Editing a nanobody against the toxin RelE

The target is the addiction module toxin RelE from an unclassified Candidatus Omnitrophota bacterium, possibly just one domain of it: MRYQLVFTSRAKKDLNRLPASLLDRFTKAFEQIARDPYCGKALKGELHNLFSYRMGDYRIIYQIEKNKVTVIVLKIGHRKDVYK

The starting nanobody (VHH), numbered sequentially along its chain, was: QVQLVETGGGLVQPGGSLRLSCTASGFTFDNVPITWYRQAPGKQRELVAVIFDSDDIKNYTDSVRGRFTISRDNTKNMVYLQMNSLKPEDTAVYYCNVLGSGSWGQGTQVTVSS

Structure prediction before any mutation:
């Protein structure tokens, strides 16, 4: 079963800023998240099933909506900045 | 029932141009990221271009940057890949896809040969 990916306006802008050399790796990461969204690391302290998927020095931050079989990609960024 | 259909492929000489089209029935492209992939014989499928929301938010793999243009026409529910300055290395079956969907159509063949 695959989850549908939905991207927030912030996540879309983040994607547009990524180095082009990483485009294929990020696409593969999204396909893996869609296939099994629990493959990411659960984040502490926040409600609503926040997860972080590691892609080199970058992180994909997303939320799982199990009832809708949907992953909401919230933001993408360098690990130093993405959690702020 | 949702189906993505690729059209516009063909045989062209090096330096030629083609425009590929991607359409769907059963859903609207407005808010979904659309990707173009290609697969040459004996090679893995590779990403070519992605358009996320509008013509302002899109990206390309390095081998096609400056030659290919992805665009979206929401009034026609279409996504396009304009391919200029085609090279033999661009020979492949081209597929459009909703990012992360894992569902692939039959694709459209592009052959660049002298």
């Amino acid at each position: 079963m695959r989850y549908q990916l939905v991207f927030t306006s912030r996540a879309k802008k983040d994607l547009n800023r990524l180095p082009a050399s990483l485009l294929d790796r990020f696409t593969k990461a999204f396909e893996q998240i869609a296939r099994d969204p629990y493959c990411g690391k659960a984040l502490k302290g926040e409600l609503h099933n926040l997860f972080s998927y590691r892609m080199g020095d970058y992180r994909i931050i997303y939320q799982i909506e199990k009832n809708k079989v949907t992953v909401i990609v919230l933001k993408i960024g360098h690990r130093k900045d993405v959690y702020k | 029932q949702v189906q993505l259909v690729e059209t516009g492929g063909g045989l062209v000489q090096p330096g030629g141009s083609l425009r590929l089209s991607c359409t769907a029935s059963g859903f609207t492209f407005d808010n979904v990221p659309i990707t173009w992939y290609r697969q040459a014989p004996g090679k893995q499928r590779e990403l070519v271009a992605v358009i996320f929301d509008s013509d302002d938010i899109k990206n390309y793999t390095d081998s096609v940057r400056g030659r290919f243009t992805i665009s979206r026409d929401n009034t026609k529910n279409m996504v396009y890949l304009q391919m200029n300055s085609l090279k033999p290395e661009d020979t492949a079956v081209y597929y459009c896809n909703v990012l992360g969907s894992g569902s692939w159509g039959q694709g459209t063949q592009v052959t660049v040969s002298s």

The site spans a target strand (Q4 to F7), helical residues from K12 to A34, and loop residues R2 and L18. At the start, the nanobody's CDR1 met target F7, CDR2 met K12, L15, N16 and L23, and CDR3 met F7, T27 and F30, while the framework reached L23, T27 and E31. Nothing here was measured experimentally; all structures and binding effects are computed predictions. Each mutant was made from, and compared with, the best design so far, called the reference.

G100M, in CDR3, came out as a loss in predicted target engagement. The glycine had only grazed the target, whereas methionine lay against target Q4 and L5 and made a backbone hydrogen bond to R2. Those added contacts don't explain the loss, though the loop may need glycine's small size or flexibility.

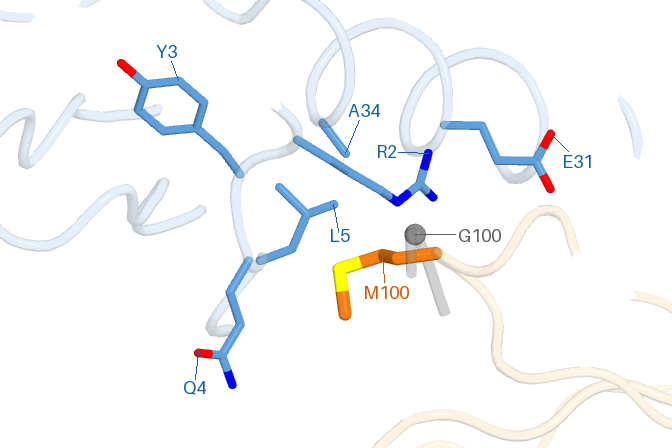
G100M among target R2, Y3, Q4, L5, E31 and A34, with the old side chain gray, the new one orange and the target's residues blue. These views use one predicted model apiece and draw its polar contacts as dashes; the discussion ignores those that don't recur across predictions.

The computed binding call for N31D, in CDR1, was no change. Asparagine had only brushed target K12, and aspartate found no lasting partner despite its complementary charge. Binder V50 also lost contact with target L23, at no evident cost.

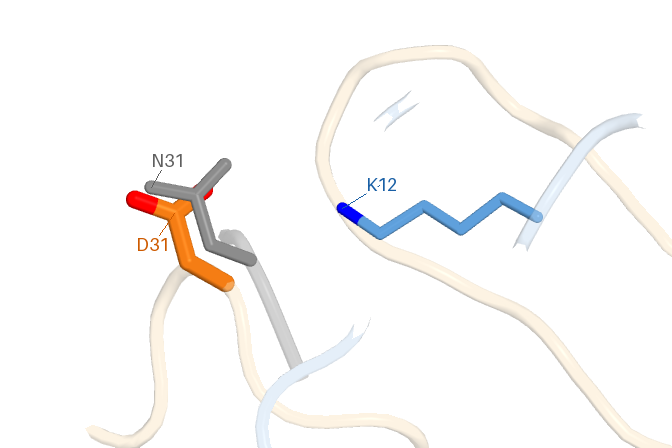
N31D beside target K12.

With G100I in CDR3, predicted binding was down against the reference. The mutant could not be placed reliably on the target, so there were no new contacts to read. A branched side chain may fit poorly where glycine had skimmed target L5, E31 and A34.

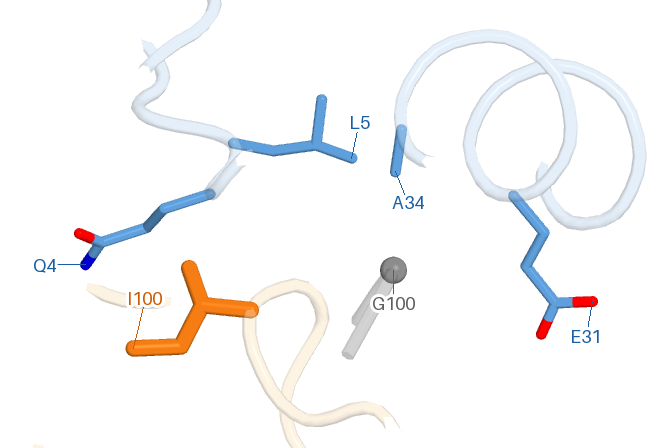
G100I laid onto the earlier design's pose, with target Q4, L5, E31 and A34.

The predicted outcome of P33A, in CDR1, was an improvement, and it became the reference. Alanine sat against target F7 as proline had, but binder N31 now made a backbone-to-backbone hydrogen bond with F7 and another hydrogen bond to target K12. Binder F52 also reached F7, while L99 let go of it. Removing the rigid proline ring plausibly let CDR1 settle against the strand.

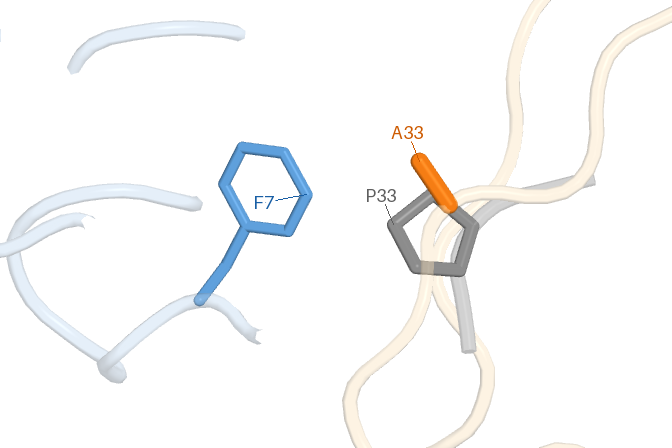
P33A beside target F7.

For D53G, in CDR2, the binding prediction was no change. The salt bridge to target K12 gave way to a glancing contact, which suggests that this ion pair had contributed little. Exposed salt bridges often gain little over contact with water.

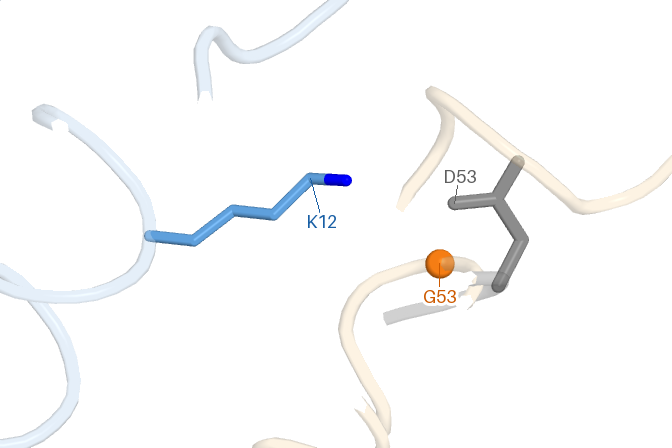
D53G beside target K12.

S54E in CDR2 left predicted binding flat. Neither serine nor glutamate held a steady contact, so the added charge went unused. Binder L99 traded target E31 for F7.

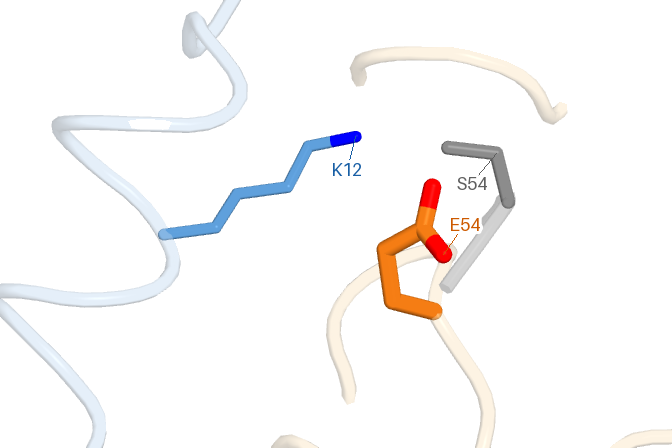
S54E with target K12.

The outcome of N31S/F52L/L99R, one edit in each CDR, was a large predicted loss. No trustworthy complex emerged. The edits replaced the residue hydrogen-bonded to target F7 and K12, shrank the one covering F7, K12 and L15, and put a charge where leucine had met T27, F30 and E31. Arginine beside the nonpolar F30 is a reasonable suspect, but it was not tested alone.

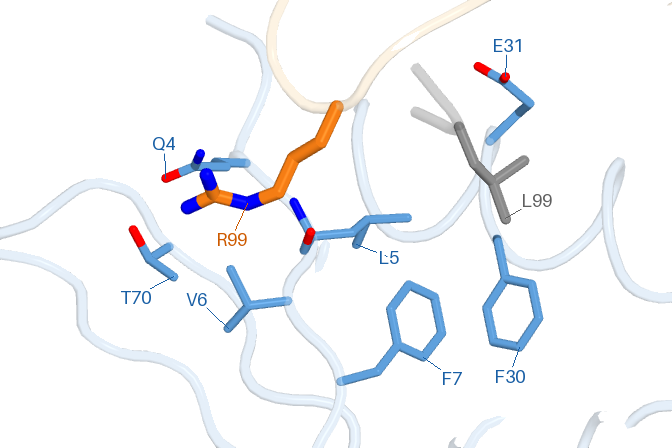
L99R laid onto the earlier design's pose, with target Q4, L5, V6, F7, F30, E31 and T70.

The computed call for V32A/F52M/I57H, in CDR1 and CDR2, was a gain, making this the reference. Position 32 stayed marginal. Methionine kept phenylalanine's contacts with target F7, K12 and L15, and histidine lay along K12 and K13 where isoleucine had met K12 and N16. Binder L47 and K58 gained backbone hydrogen bonds to target D24 and N16, respectively. A flexible nonpolar chain at 52 and a polar ring by the lysines may suit this surface, but no single edit can take the credit.

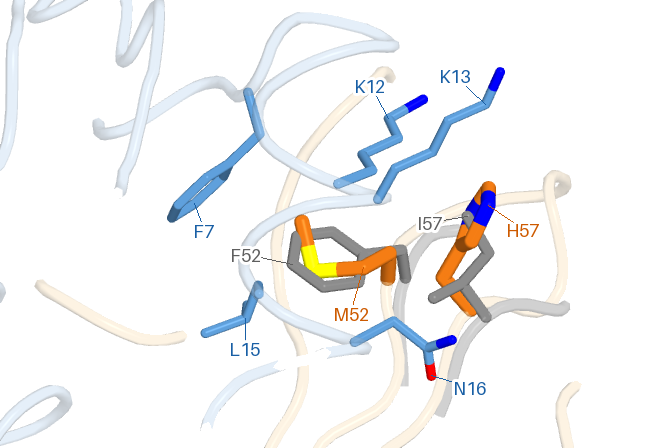
F52M and I57H with target F7, K12, K13, L15 and N16.

With N31Q in CDR1, modelled binding stayed level. The longer glutamine gave up contact with target V6 and the hydrogen bonds to F7 and K12, and merely grazed Q4. Other contacts shifted both ways, the gains being binder Y37 to target T27, V50 to L15 and L99 to F7. Either these compensated, or N31's bonds were dispensable.

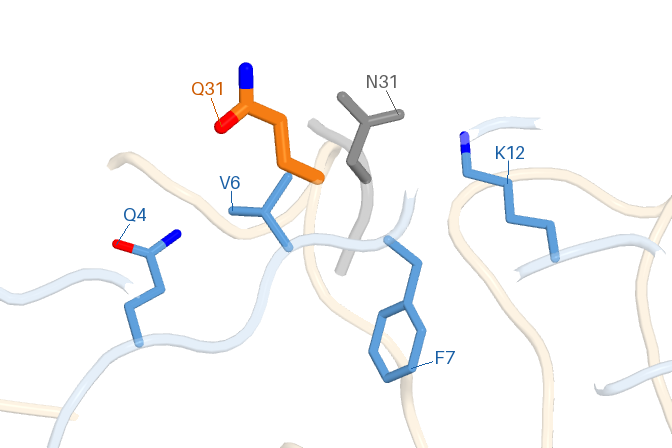
N31Q with target Q4, V6, F7 and K12.

The predicted effect of S54D, in CDR2, was an improvement, and it was carried forward. Where serine had no steady partner, aspartate formed a salt bridge with target K12. Binder N31 lost its hydrogen bonds, and Y37, V50 and L99 made the same gains as in the neutral N31Q mutant, which leaves the bridge as the likelier cause. Glutamate had made no such bridge in an earlier background, so side-chain length may matter.

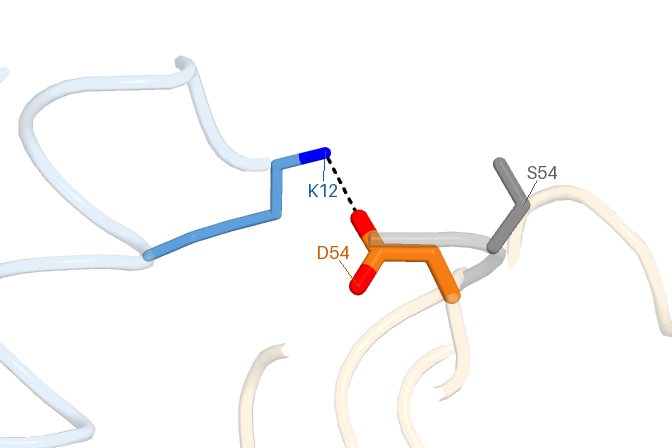
S54D beside target K12.

For D54A/K58H/G100R, in CDR2 and CDR3, the binding call was a large predicted loss. Alanine removed the bridge to target K12, while histidine kept the backbone hydrogen bond to N16. Arginine at 100 touched target Q4 and kept glycine's backbone bond to R2, but not the one to E31. Binder V50 also left target L15. The lost bridge and a bulky positive residue near target R2 could both have contributed.

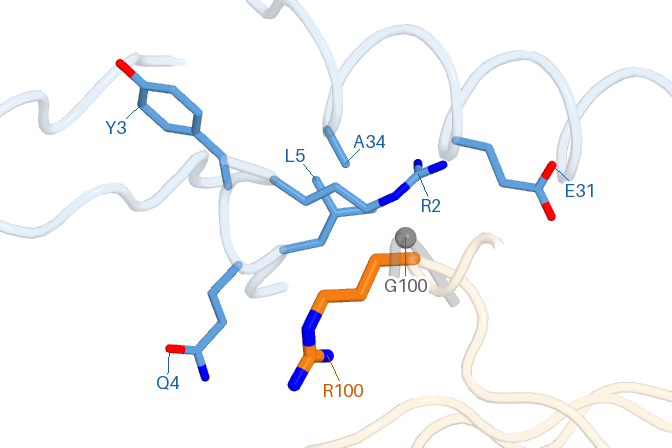
G100R with target R2, Y3, Q4, L5, E31 and A34.

D53S/D55G/G102S, in CDR2 and CDR3, sent predicted binding up and became the reference. Serine 53 replaced a salt bridge to target K12 with a hydrogen bond, and neither G55 nor S102 held a steady contact. Binder D54 lost its bridge to K12, V50 its contact with L23, and G100 its bond to E31, so the contacts don't account for the gain. Thinning a run of four aspartates may have eased repulsion within CDR2.

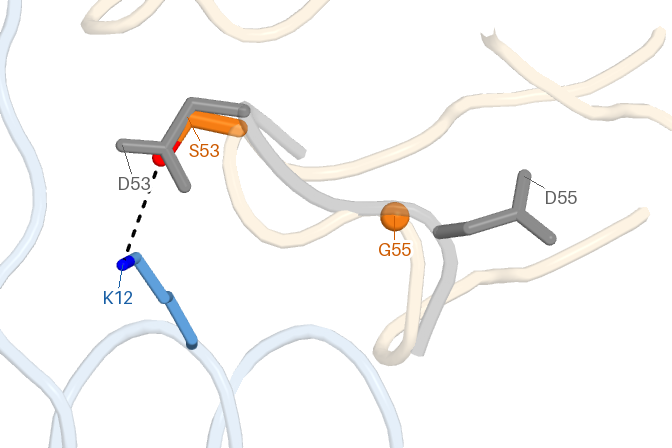
D53S and D55G with target K12.

M52L/S53D/G100E, in CDR2 and CDR3, resulted in weaker predicted engagement. Leucine kept methionine's partners, and binder D53 and D54 both bridged to target K12 again. Glutamate 100 spread over target R2, Q4, L5 and A34, hydrogen-bonding with R2 and L5, while binder A33 came off target F7 and V50 moved from L15 to L23. The result fits the earlier losses at position 100, although the other two edits may share the blame.

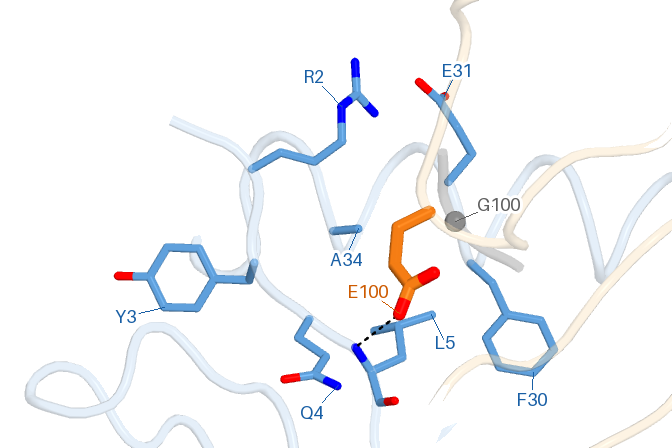
G100E with target R2, Y3, Q4, L5, F30, E31 and A34.

The computed verdict on D56I/K58T/L99I, in CDR2 and CDR3, was no change. Position 56 had no steady contact before or after, and threonine kept the backbone bond to target N16. Isoleucine 99 lost target T27 but still covered F7 and F30, suggesting that either aliphatic side chain can serve those rings.

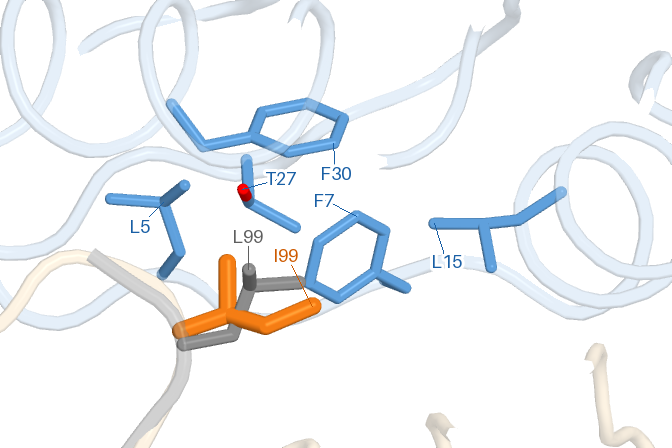
L99I with target L5, F7, L15, T27 and F30.

With A33K/M52Y/H57Y in CDR1 and CDR2, predicted binding was far below the reference. The binding geometry could not be modelled with any certainty. All three edits enlarged residues already touching the target, at F7 and along K12 to N16, and lysine brought a charge next to F7. Crowding is plausible, though the edits were not separated.

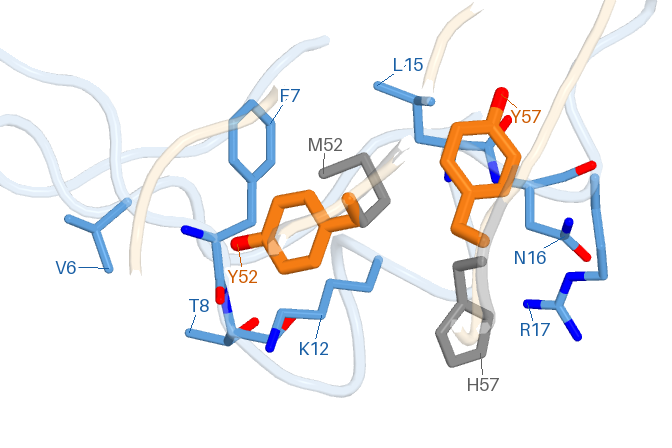
M52Y and H57Y laid onto the earlier design's pose, with target V6, F7, T8, K12, L15, N16 and R17.

K58T on its own, in CDR2, made no difference to predicted engagement. The backbone bond to target N16 faded to a light touch, and binder D54 came up against target K12. Since threonine and histidine had both kept that bond in other mutants, the lysine side chain seems unimportant.

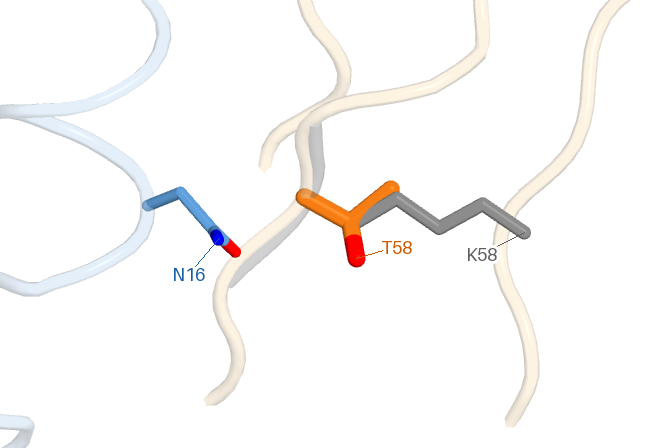
K58T beside target N16.

The binding call for S101Q, in CDR3, was no predicted change. Glutamine only skimmed target R2 and E31, as serine had, so its extra length found nothing to hold.

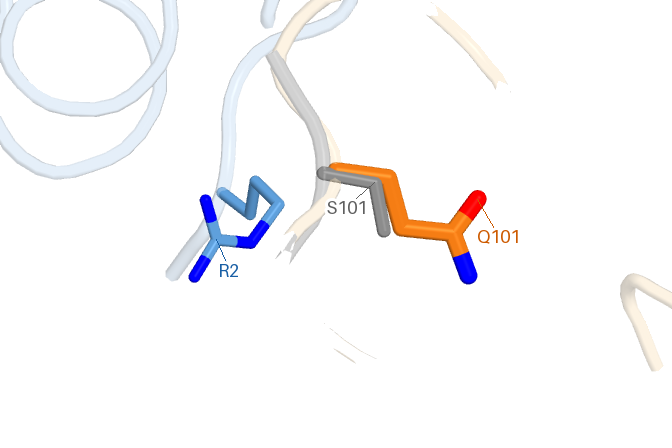
S101Q beside target R2.

The best design overall carried V32A/P33A/F52M/D53S/S54D/D55G/I57H/G102S. It had a confidently modelled interface and was predicted to bind far better than the start.

Its sequence was: QVQLVETGGGLVQPGGSLRLSCTASGFTFDNAAITWYRQAPGKQRELVAVIMSDGDHKNYTDSVRGRFTISRDNTKNMVYLQMNSLKPEDTAVYYCNVLGSSSWGQGTQVTVSS

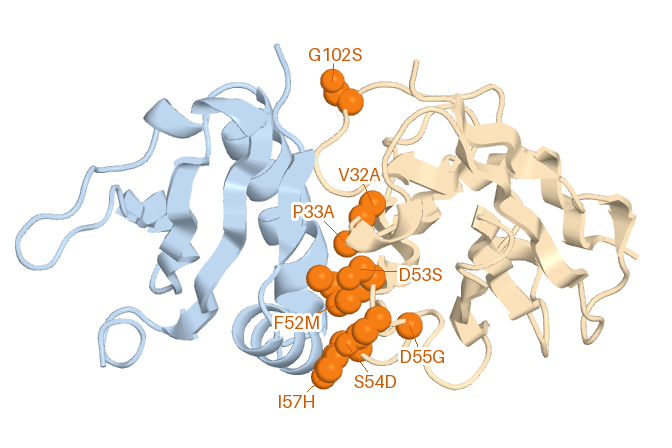
The final complex, with the target pale blue, the binder pale orange and the side chains that differ from the start as orange spheres.

For this target, the predictions favor nonpolar cover over F7, L15 and F30, supplied by a small alanine at binder position 33, valine at 50, methionine at 52 and leucine or isoleucine at 99. Around target K12 to N16 they favor modest polar residues, with serine at 53 and histidine at 57, though both arrived alongside other edits. Aspartate at 54 helped when introduced, but its salt bridge did not persist, and more bridges to K12 did not reliably mean better predicted binding. Binder Y37, L47 and N59 were never varied, and they complete the interface: Y37 hydrogen-bonds to target T27, L47 rests against L23, D24 and T27, and N59 bonds to the backbone of L15, N16 and L18.

Binder positions 31, 58 and 101 tolerated the single edits tried. The predictions argue for keeping glycine at 100, since every mutant that replaced it fared worse, even with added contacts. More tentatively, as the evidence comes from combined edits, they argue against positive charges at 33 and 99, beside the target's aromatic rings, and against tyrosines at 52 and 57.